Researcher: The binder covers a patch of helix, strand and loop on its target, a glutaredoxin domain-containing protein from Lophotrochozoa.

The target sequence is: MASAIPFVDYKIKQRKVLLFSKTFSPESSMVKSILSQYSLSDKDYEIVEIEKRQDCVQIENYFQFLCLDDSRAVPQLFIDGHYIGGAKQINLLQKSGELKRILKEAHALD

The starting design, a 90-residue minibinder, is: SAAERAQFLAEQQGAALAIMVSDAVEDGESDKAFRKKIRRKAELLAKNGMDLRVVIKELRKLAKKSSPAERRLALMSIEIFKKVDREANA

Computed backbone of the complex, before any changes:
Amino acid sequence: MASAIPFVDYKIKQRKVLLFSKTFSPESSMVKSILSQYSLSDKDYEIVEIEKRQDCVQIENYFQFLCLDDSRAVPQLFIDGHYIGGAKQINLLQKSGELKRILKEAHALD
Amino acid sequence: SAAERAQFLAEQQGAALAIMVSDAVEDGESDKAFRKKIRRKAELLAKNGMDLRVVIKELRKLAKKSSPAERRLALMSIEIFKKVDREANA
């Protein structure tokens, strides 16, 4: 039962912008709305919806092991292989203009 | 490689700890509550085999670039991680 760790690690490294999400999560929806403002290409941006995955609990356990920023497990945003944060952090970064700078540095806006 | 994975995990932990520090300052979290959260995090990482010394290096980087309020909490976190590391290797 060890497939979740390699999967998560691979996805974080594979995509310039990676969002772990649940379709019914209001916080995940807010982050998706924020990111939609940047017209990210499908090759650079992936959303992984975890709620229907067989390994959902294992993915959540891995986030807990990584001690990511809150108890909700989603949303979790990674850019250029680096953890950016959950809904609160992403909202603050958007308001400050810092999210745009991070995306530009990752070459996700070209 | 094992070294590349260890560095990757340490960088993720440094980012998560930076968020915990920033949130604690923003939210006015008590030192008692913050210490409790940091100790739980250090214990979980040690229990799962992570080298806390690598995470302490990331916390030192955080402290160097942080505001005075954040630096205080980052330094507090370093001391907690050191204590947990000593206990885990006793």

How do they meet?

Modeller: The binder's first helix lies across target Ile12, Leu68 and Tyr83, with salt bridges to target Asp9 and Lys88 at either end. Its second helix reaches target Phe65 and Cys67. All structures and outcomes here are computed rather than measured, and real binding may differ.

Researcher: Binder Glu43, in the second helix, has no steady contact with the target. What would you expect from Glu43Arg?

Modeller: Expect stronger binding, probably; this variant becomes the current lead. Arg43 makes no lasting target contact either, so the contacts don't explain the gain.

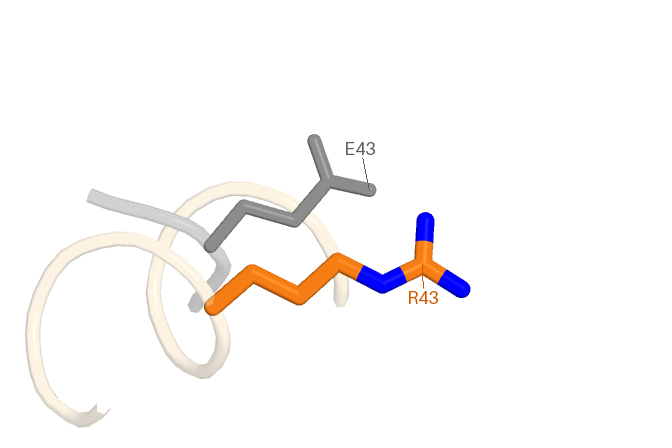
Glu43Arg, with the old side chain gray and the new one orange; target residues, blue in close-ups, are too distant to appear. The close-ups each come from a single predicted structure, whose polar contacts are dashed; a bond that most other predictions lack is treated as absent in the text.

Researcher: Gln12, in the binder's first helix, touches target Leu66 and hydrogen-bonds to the target backbone at Gly81 and Tyr83. Does Gln12Asn tend to improve or spoil binding?

Modeller: It is predicted to spoil it badly, leaving no reliable placement for the binder. Asparagine keeps the amide but is one carbon shorter, so it probably cannot reach both backbone partners.

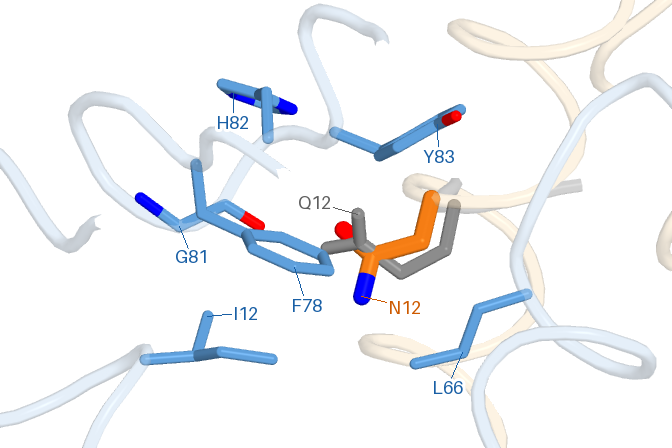
Gln12Asn beside target Leu66, Gly81 and Tyr83.

Researcher: Next door, binder Gln13 hydrogen-bonds to the target backbone at Phe65 and Leu66. If the current lead acquires Gln13Glu, which way does binding move?

Modeller: Sharply downward in the prediction, with the bound arrangement uncertain. Charged glutamate cannot donate a hydrogen bond as glutamine does, which likely makes it a poor partner for backbone carbonyls.

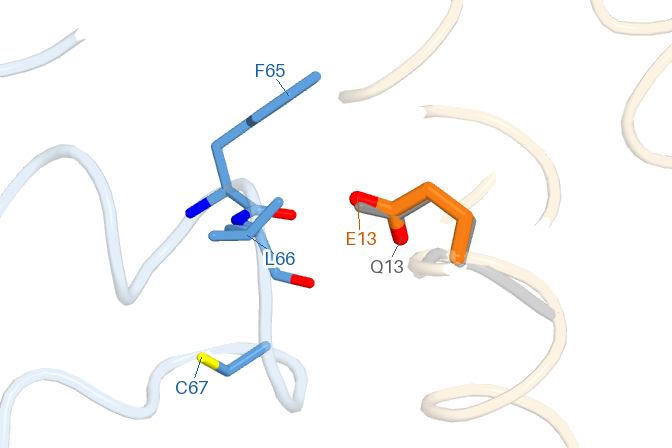
Gln13Glu, overlaid on the lead's pose, near target Phe65, Leu66 and Cys67.

Researcher: Asn48, in the binder's second helix, rests against target Phe65. What should I expect from Asn48Leu?

Modeller: Expect much weaker binding, with no dependable docking. Leucine might seem to suit an aromatic neighbour, but asparagine's polar amide may matter in ways the contacts don't reveal.

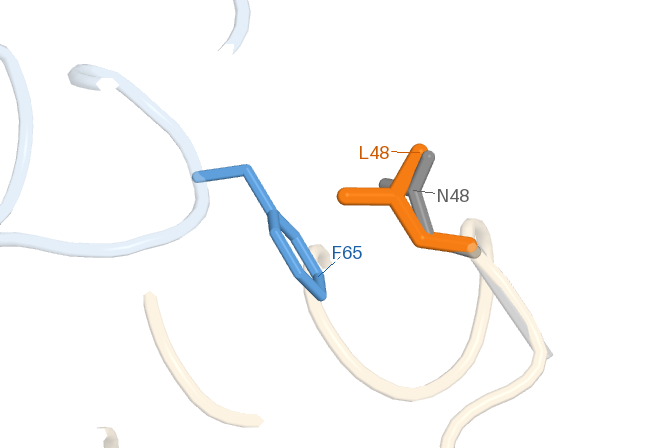
Asn48Leu, overlaid on the lead's pose, beside target Phe65.

Researcher: Does Asn48Ile, at that same contact with target Phe65, help or hurt?

Modeller: It hurts predicted binding greatly, and the binder's position is again unresolved. Both results suggest that a larger aliphatic side chain is no substitute for asparagine here.

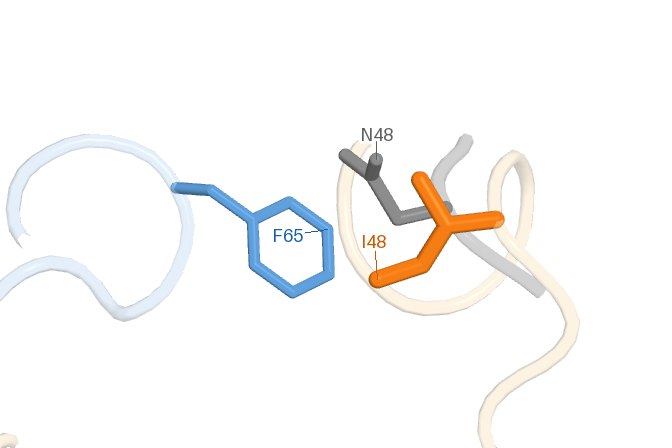
Asn48Ile beside target Phe65.

Researcher: Binder Leu9 meets target Phe65 from the first helix. Where would binding go with Leu9Gly?

Modeller: Far downward, as modelled, and no trustworthy complex emerges. Glycine leaves no side chain to cover the ring and may also loosen the helix.

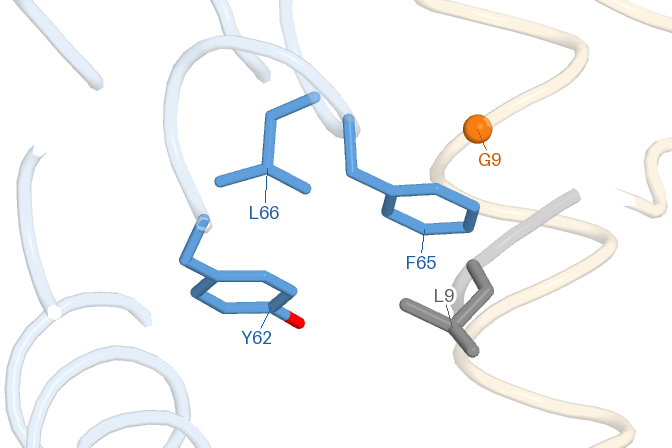
Leu9Gly with target Tyr62, Phe65 and Leu66.

Researcher: Binder Leu45 touches target Phe65 from the second helix. What would you expect of Leu45Asp?

Modeller: Expect far weaker binding, without a settled pose. Aspartate puts a charge against a nonpolar ring, where shedding its water is probably costly.

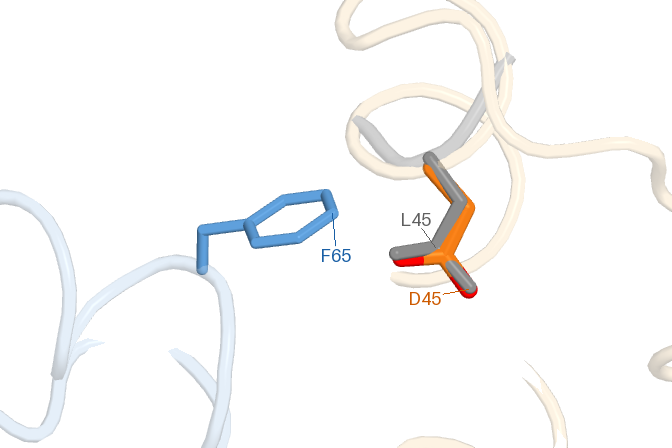
Leu45Asp, overlaid on the lead's pose, next to target Phe65.

Researcher: Arg5, early in the binder's first helix, forms a salt bridge with target Asp9. Does Arg5His improve or spoil things?

Modeller: It severely spoils predicted binding, and the binder cannot be placed with confidence. Histidine is shorter and mostly uncharged at neutral pH, so the salt bridge is probably lost.

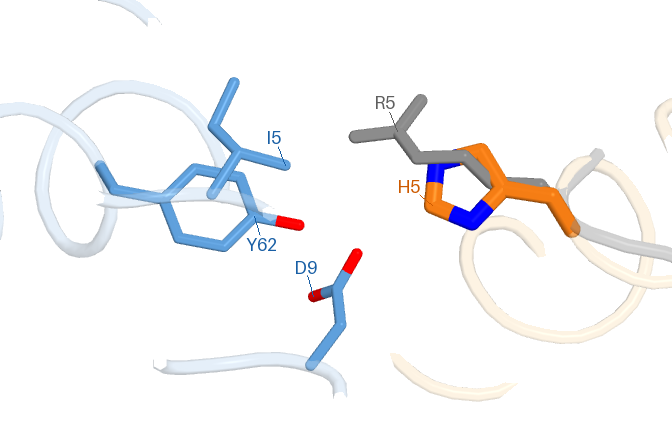
Arg5His with target Ile5, Asp9 and Tyr62.

Researcher: Leu44, in the binder's second helix, only grazes target Gln64, Phe65 and Asp69. Which direction would binding take with Leu44Phe?

Modeller: Strongly upward, by prediction. This variant becomes the current lead, with Glu43Arg carried along. Phe44 sits against target Gln64 and Phe65, its broad ring probably filling space that leucine leaves open.

Other contacts shift too. Binder Gln13 and Ala16 gain packing against target Leu68, and Ala16 also against target Cys67. Binder Ile19 leaves target Leu68, while binder Gln13 and Lys41 lose hydrogen bonds to the target backbone at Leu66 and Cys67, respectively.

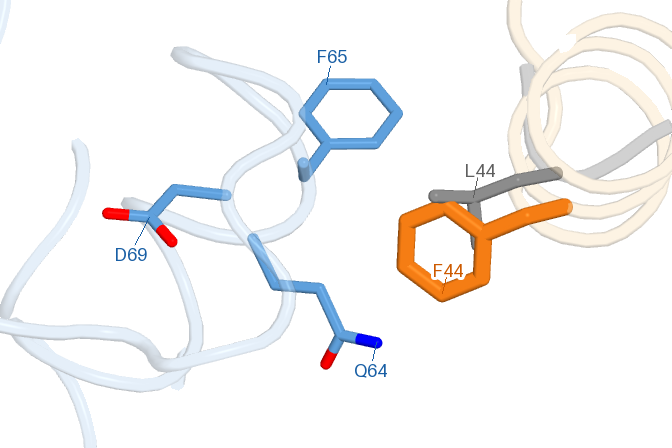
Leu44Phe with target Gln64, Phe65 and Asp69.

Researcher: Phe8, in the binder's first helix, lies against target Asp9, Ile12 and Lys13. What do you expect from Phe8Ile?

Modeller: Expect much weaker binding, with no clear docking position. Isoleucine is still hydrophobic, but its smaller, branched shape probably cannot span the surface the ring covers.

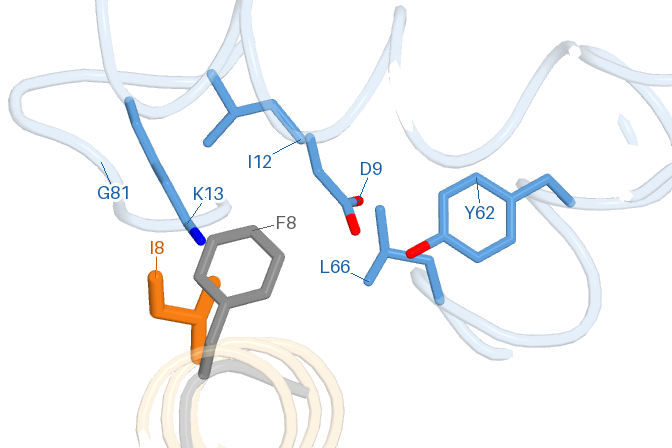
Phe8Ile, overlaid on the lead's pose, near target Asp9, Ile12 and Lys13.

Researcher: In this lead, binder Gln12 still touches target Leu66 and bonds to the target backbone at Gly81 and Tyr83. Does Gln12Asn help or harm it?

Modeller: It harms computed binding greatly here too, leaving the pose in doubt. Extra packing from binder Phe44 apparently cannot make up for the shorter reach.

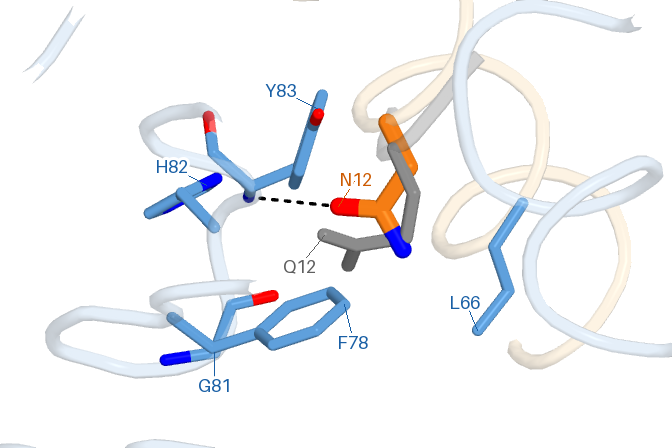
Gln12Asn among target Leu66, Phe78, Gly81 and Tyr83.

Researcher: Suppose Phe8Asn replaces the binder's ring over target Asp9, Ile12 and Lys13. Which way does binding move?

Modeller: Steeply downward in the model, with no convincing complex. Like isoleucine, the small, polar asparagine lacks the broad flat face this patch seems to need.

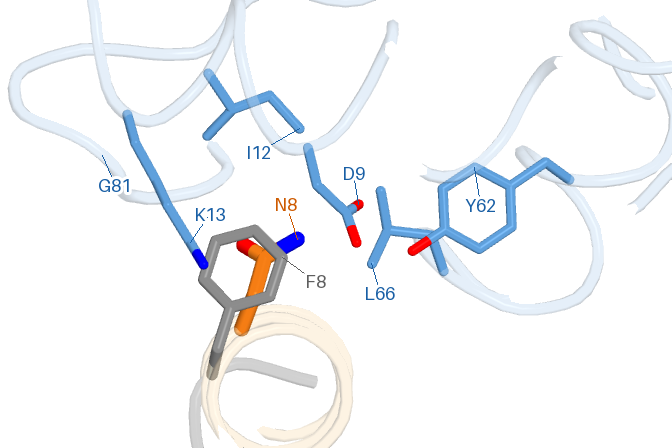
Phe8Asn, overlaid on the lead's pose, beside target Asp9, Ile12 and Lys13.

Researcher: Farther along the first helix, binder Ile19 contacts target Tyr83 and Gln89. What would Ile19Gly do?

Modeller: Expect binding to weaken greatly, and the placement to become unreliable. Removing the side chain likely uncovers the tyrosine ring and makes the helix more flexible.

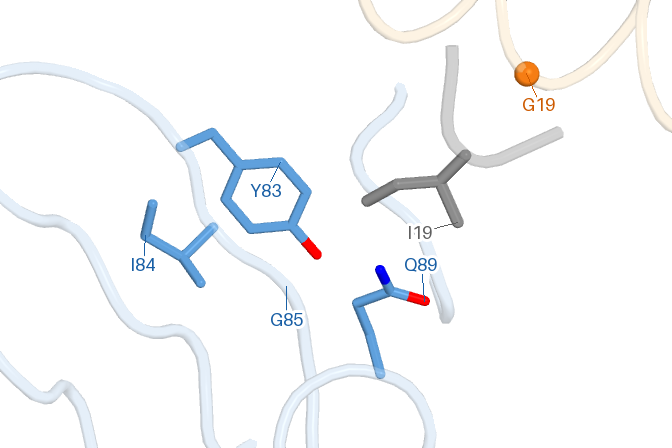
Ile19Gly with target Tyr83, Ile84, Gly85 and Gln89.

Researcher: Back at binder Leu9, against target Phe65, does Leu9Thr tend to improve or spoil binding?

Modeller: It seems to do neither in the prediction, so the lead keeps leucine. Thr9 touches target Phe65 and Leu66, and binder Gln13 gains contact with that leucine too. Unlike glycine, threonine apparently offers enough side chain to preserve the packing.

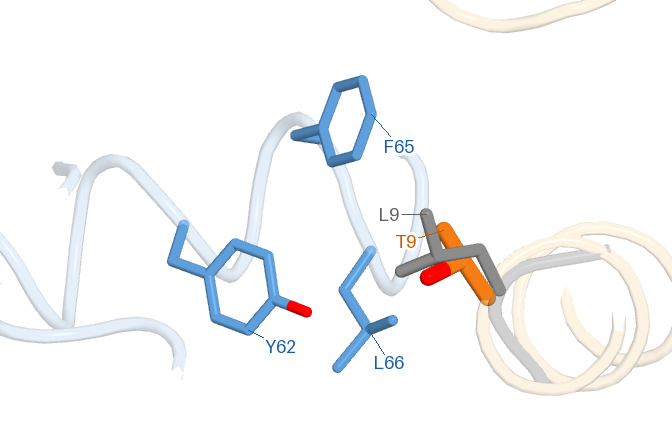
Leu9Thr with target Tyr62, Phe65 and Leu66.

Researcher: If Ile19Arg changes the binder's contact with target Tyr83 and Gln89, where does binding head?

Modeller: Far downward, the model suggests, with no well-defined pose. Taken with glycine, the long, charged arginine implies that this site prefers compact nonpolar bulk.

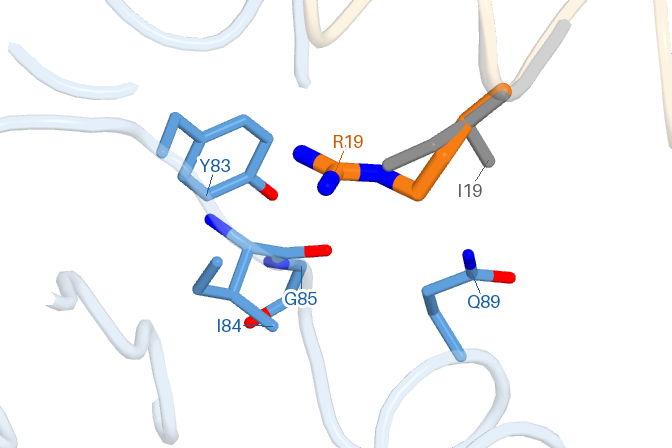
Ile19Arg, overlaid on the lead's pose, near target Tyr83 and Gln89.

Researcher: Met20, in the binder's first helix, leans on target Leu68. What would you expect from Met20Phe?

Modeller: Expect roughly unchanged binding, so methionine stays. Phe20 meets the same target leucine, suggesting that either hydrophobic side chain serves.

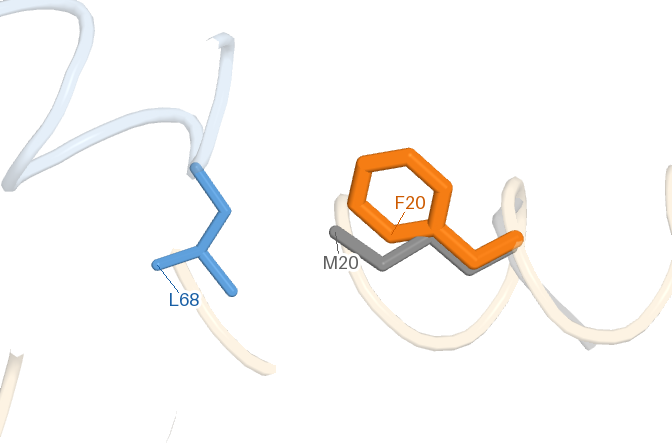
Met20Phe beside target Leu68.

Researcher: Binder Gln12 has its contact with target Leu66 and its bonds to the target backbone at Gly81 and Tyr83. Does Gln12Phe improve or spoil binding?

Modeller: It is predicted to spoil it badly. Phe12 nestles against target Leu66 and Phe78 but cannot make those hydrogen bonds. Binder Leu9 also loses target Phe65, and binder Gln13 and Ala16 lose target Leu68. Together with asparagine, this suggests that the site needs both glutamine's amide and its length.

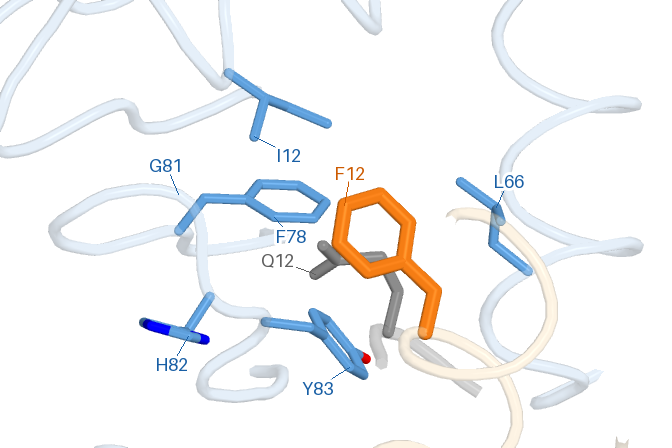
Gln12Phe among target Leu66, Phe78, Gly81 and Tyr83.

Researcher: Which design comes out best overall?

Modeller: The one carrying Glu43Arg and Leu44Phe. It is predicted to bind far better than the start, and its interface is modelled with confidence.

Its sequence is: SAAERAQFLAEQQGAALAIMVSDAVEDGESDKAFRKKIRRKARFLAKNGMDLRVVIKELRKLAKKSSPAERRLALMSIEIFKKVDREANA

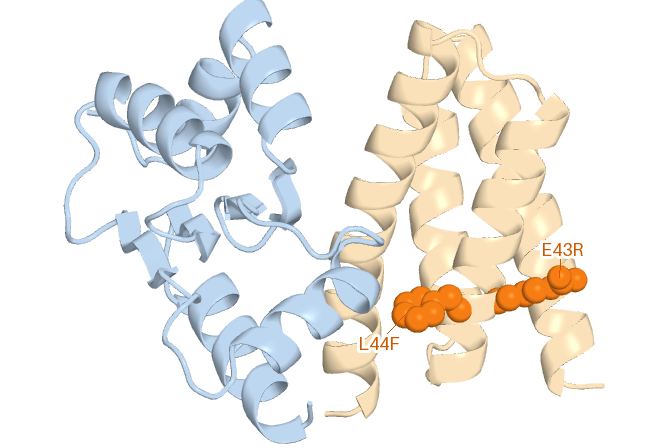
The final complex, with the target pale blue, the binder pale orange, and binder Arg43 and Phe44 as orange spheres.

Researcher: What does this target want from a binder?

Modeller: Along the binder's first helix, the predictions favor a long positive side chain at position 5 for target Asp9, an aromatic ring at 8 over target Ile12 and Lys13, and compact hydrophobic bulk at 19 against target Tyr83. They favor glutamines at 12 and 13, whose amides reach the target backbone. Binder positions 9 and 20 allow some latitude, accepting threonine and phenylalanine respectively.

On the binder's second helix, they favor surrounding target Phe65 with phenylalanine at 44, leucine at 45 and asparagine at 48. Arginine is preferred to glutamate at 43, for reasons the contacts leave open.

They argue against glycine at binder positions 9 and 19, charge of the kinds tried at 13, 19 and 45, smaller side chains at 5, 8 and 12, and hydrophobic replacements for the amides at 12 and 48. Added bulk is favored at 44, where it turns a glancing touch into close packing.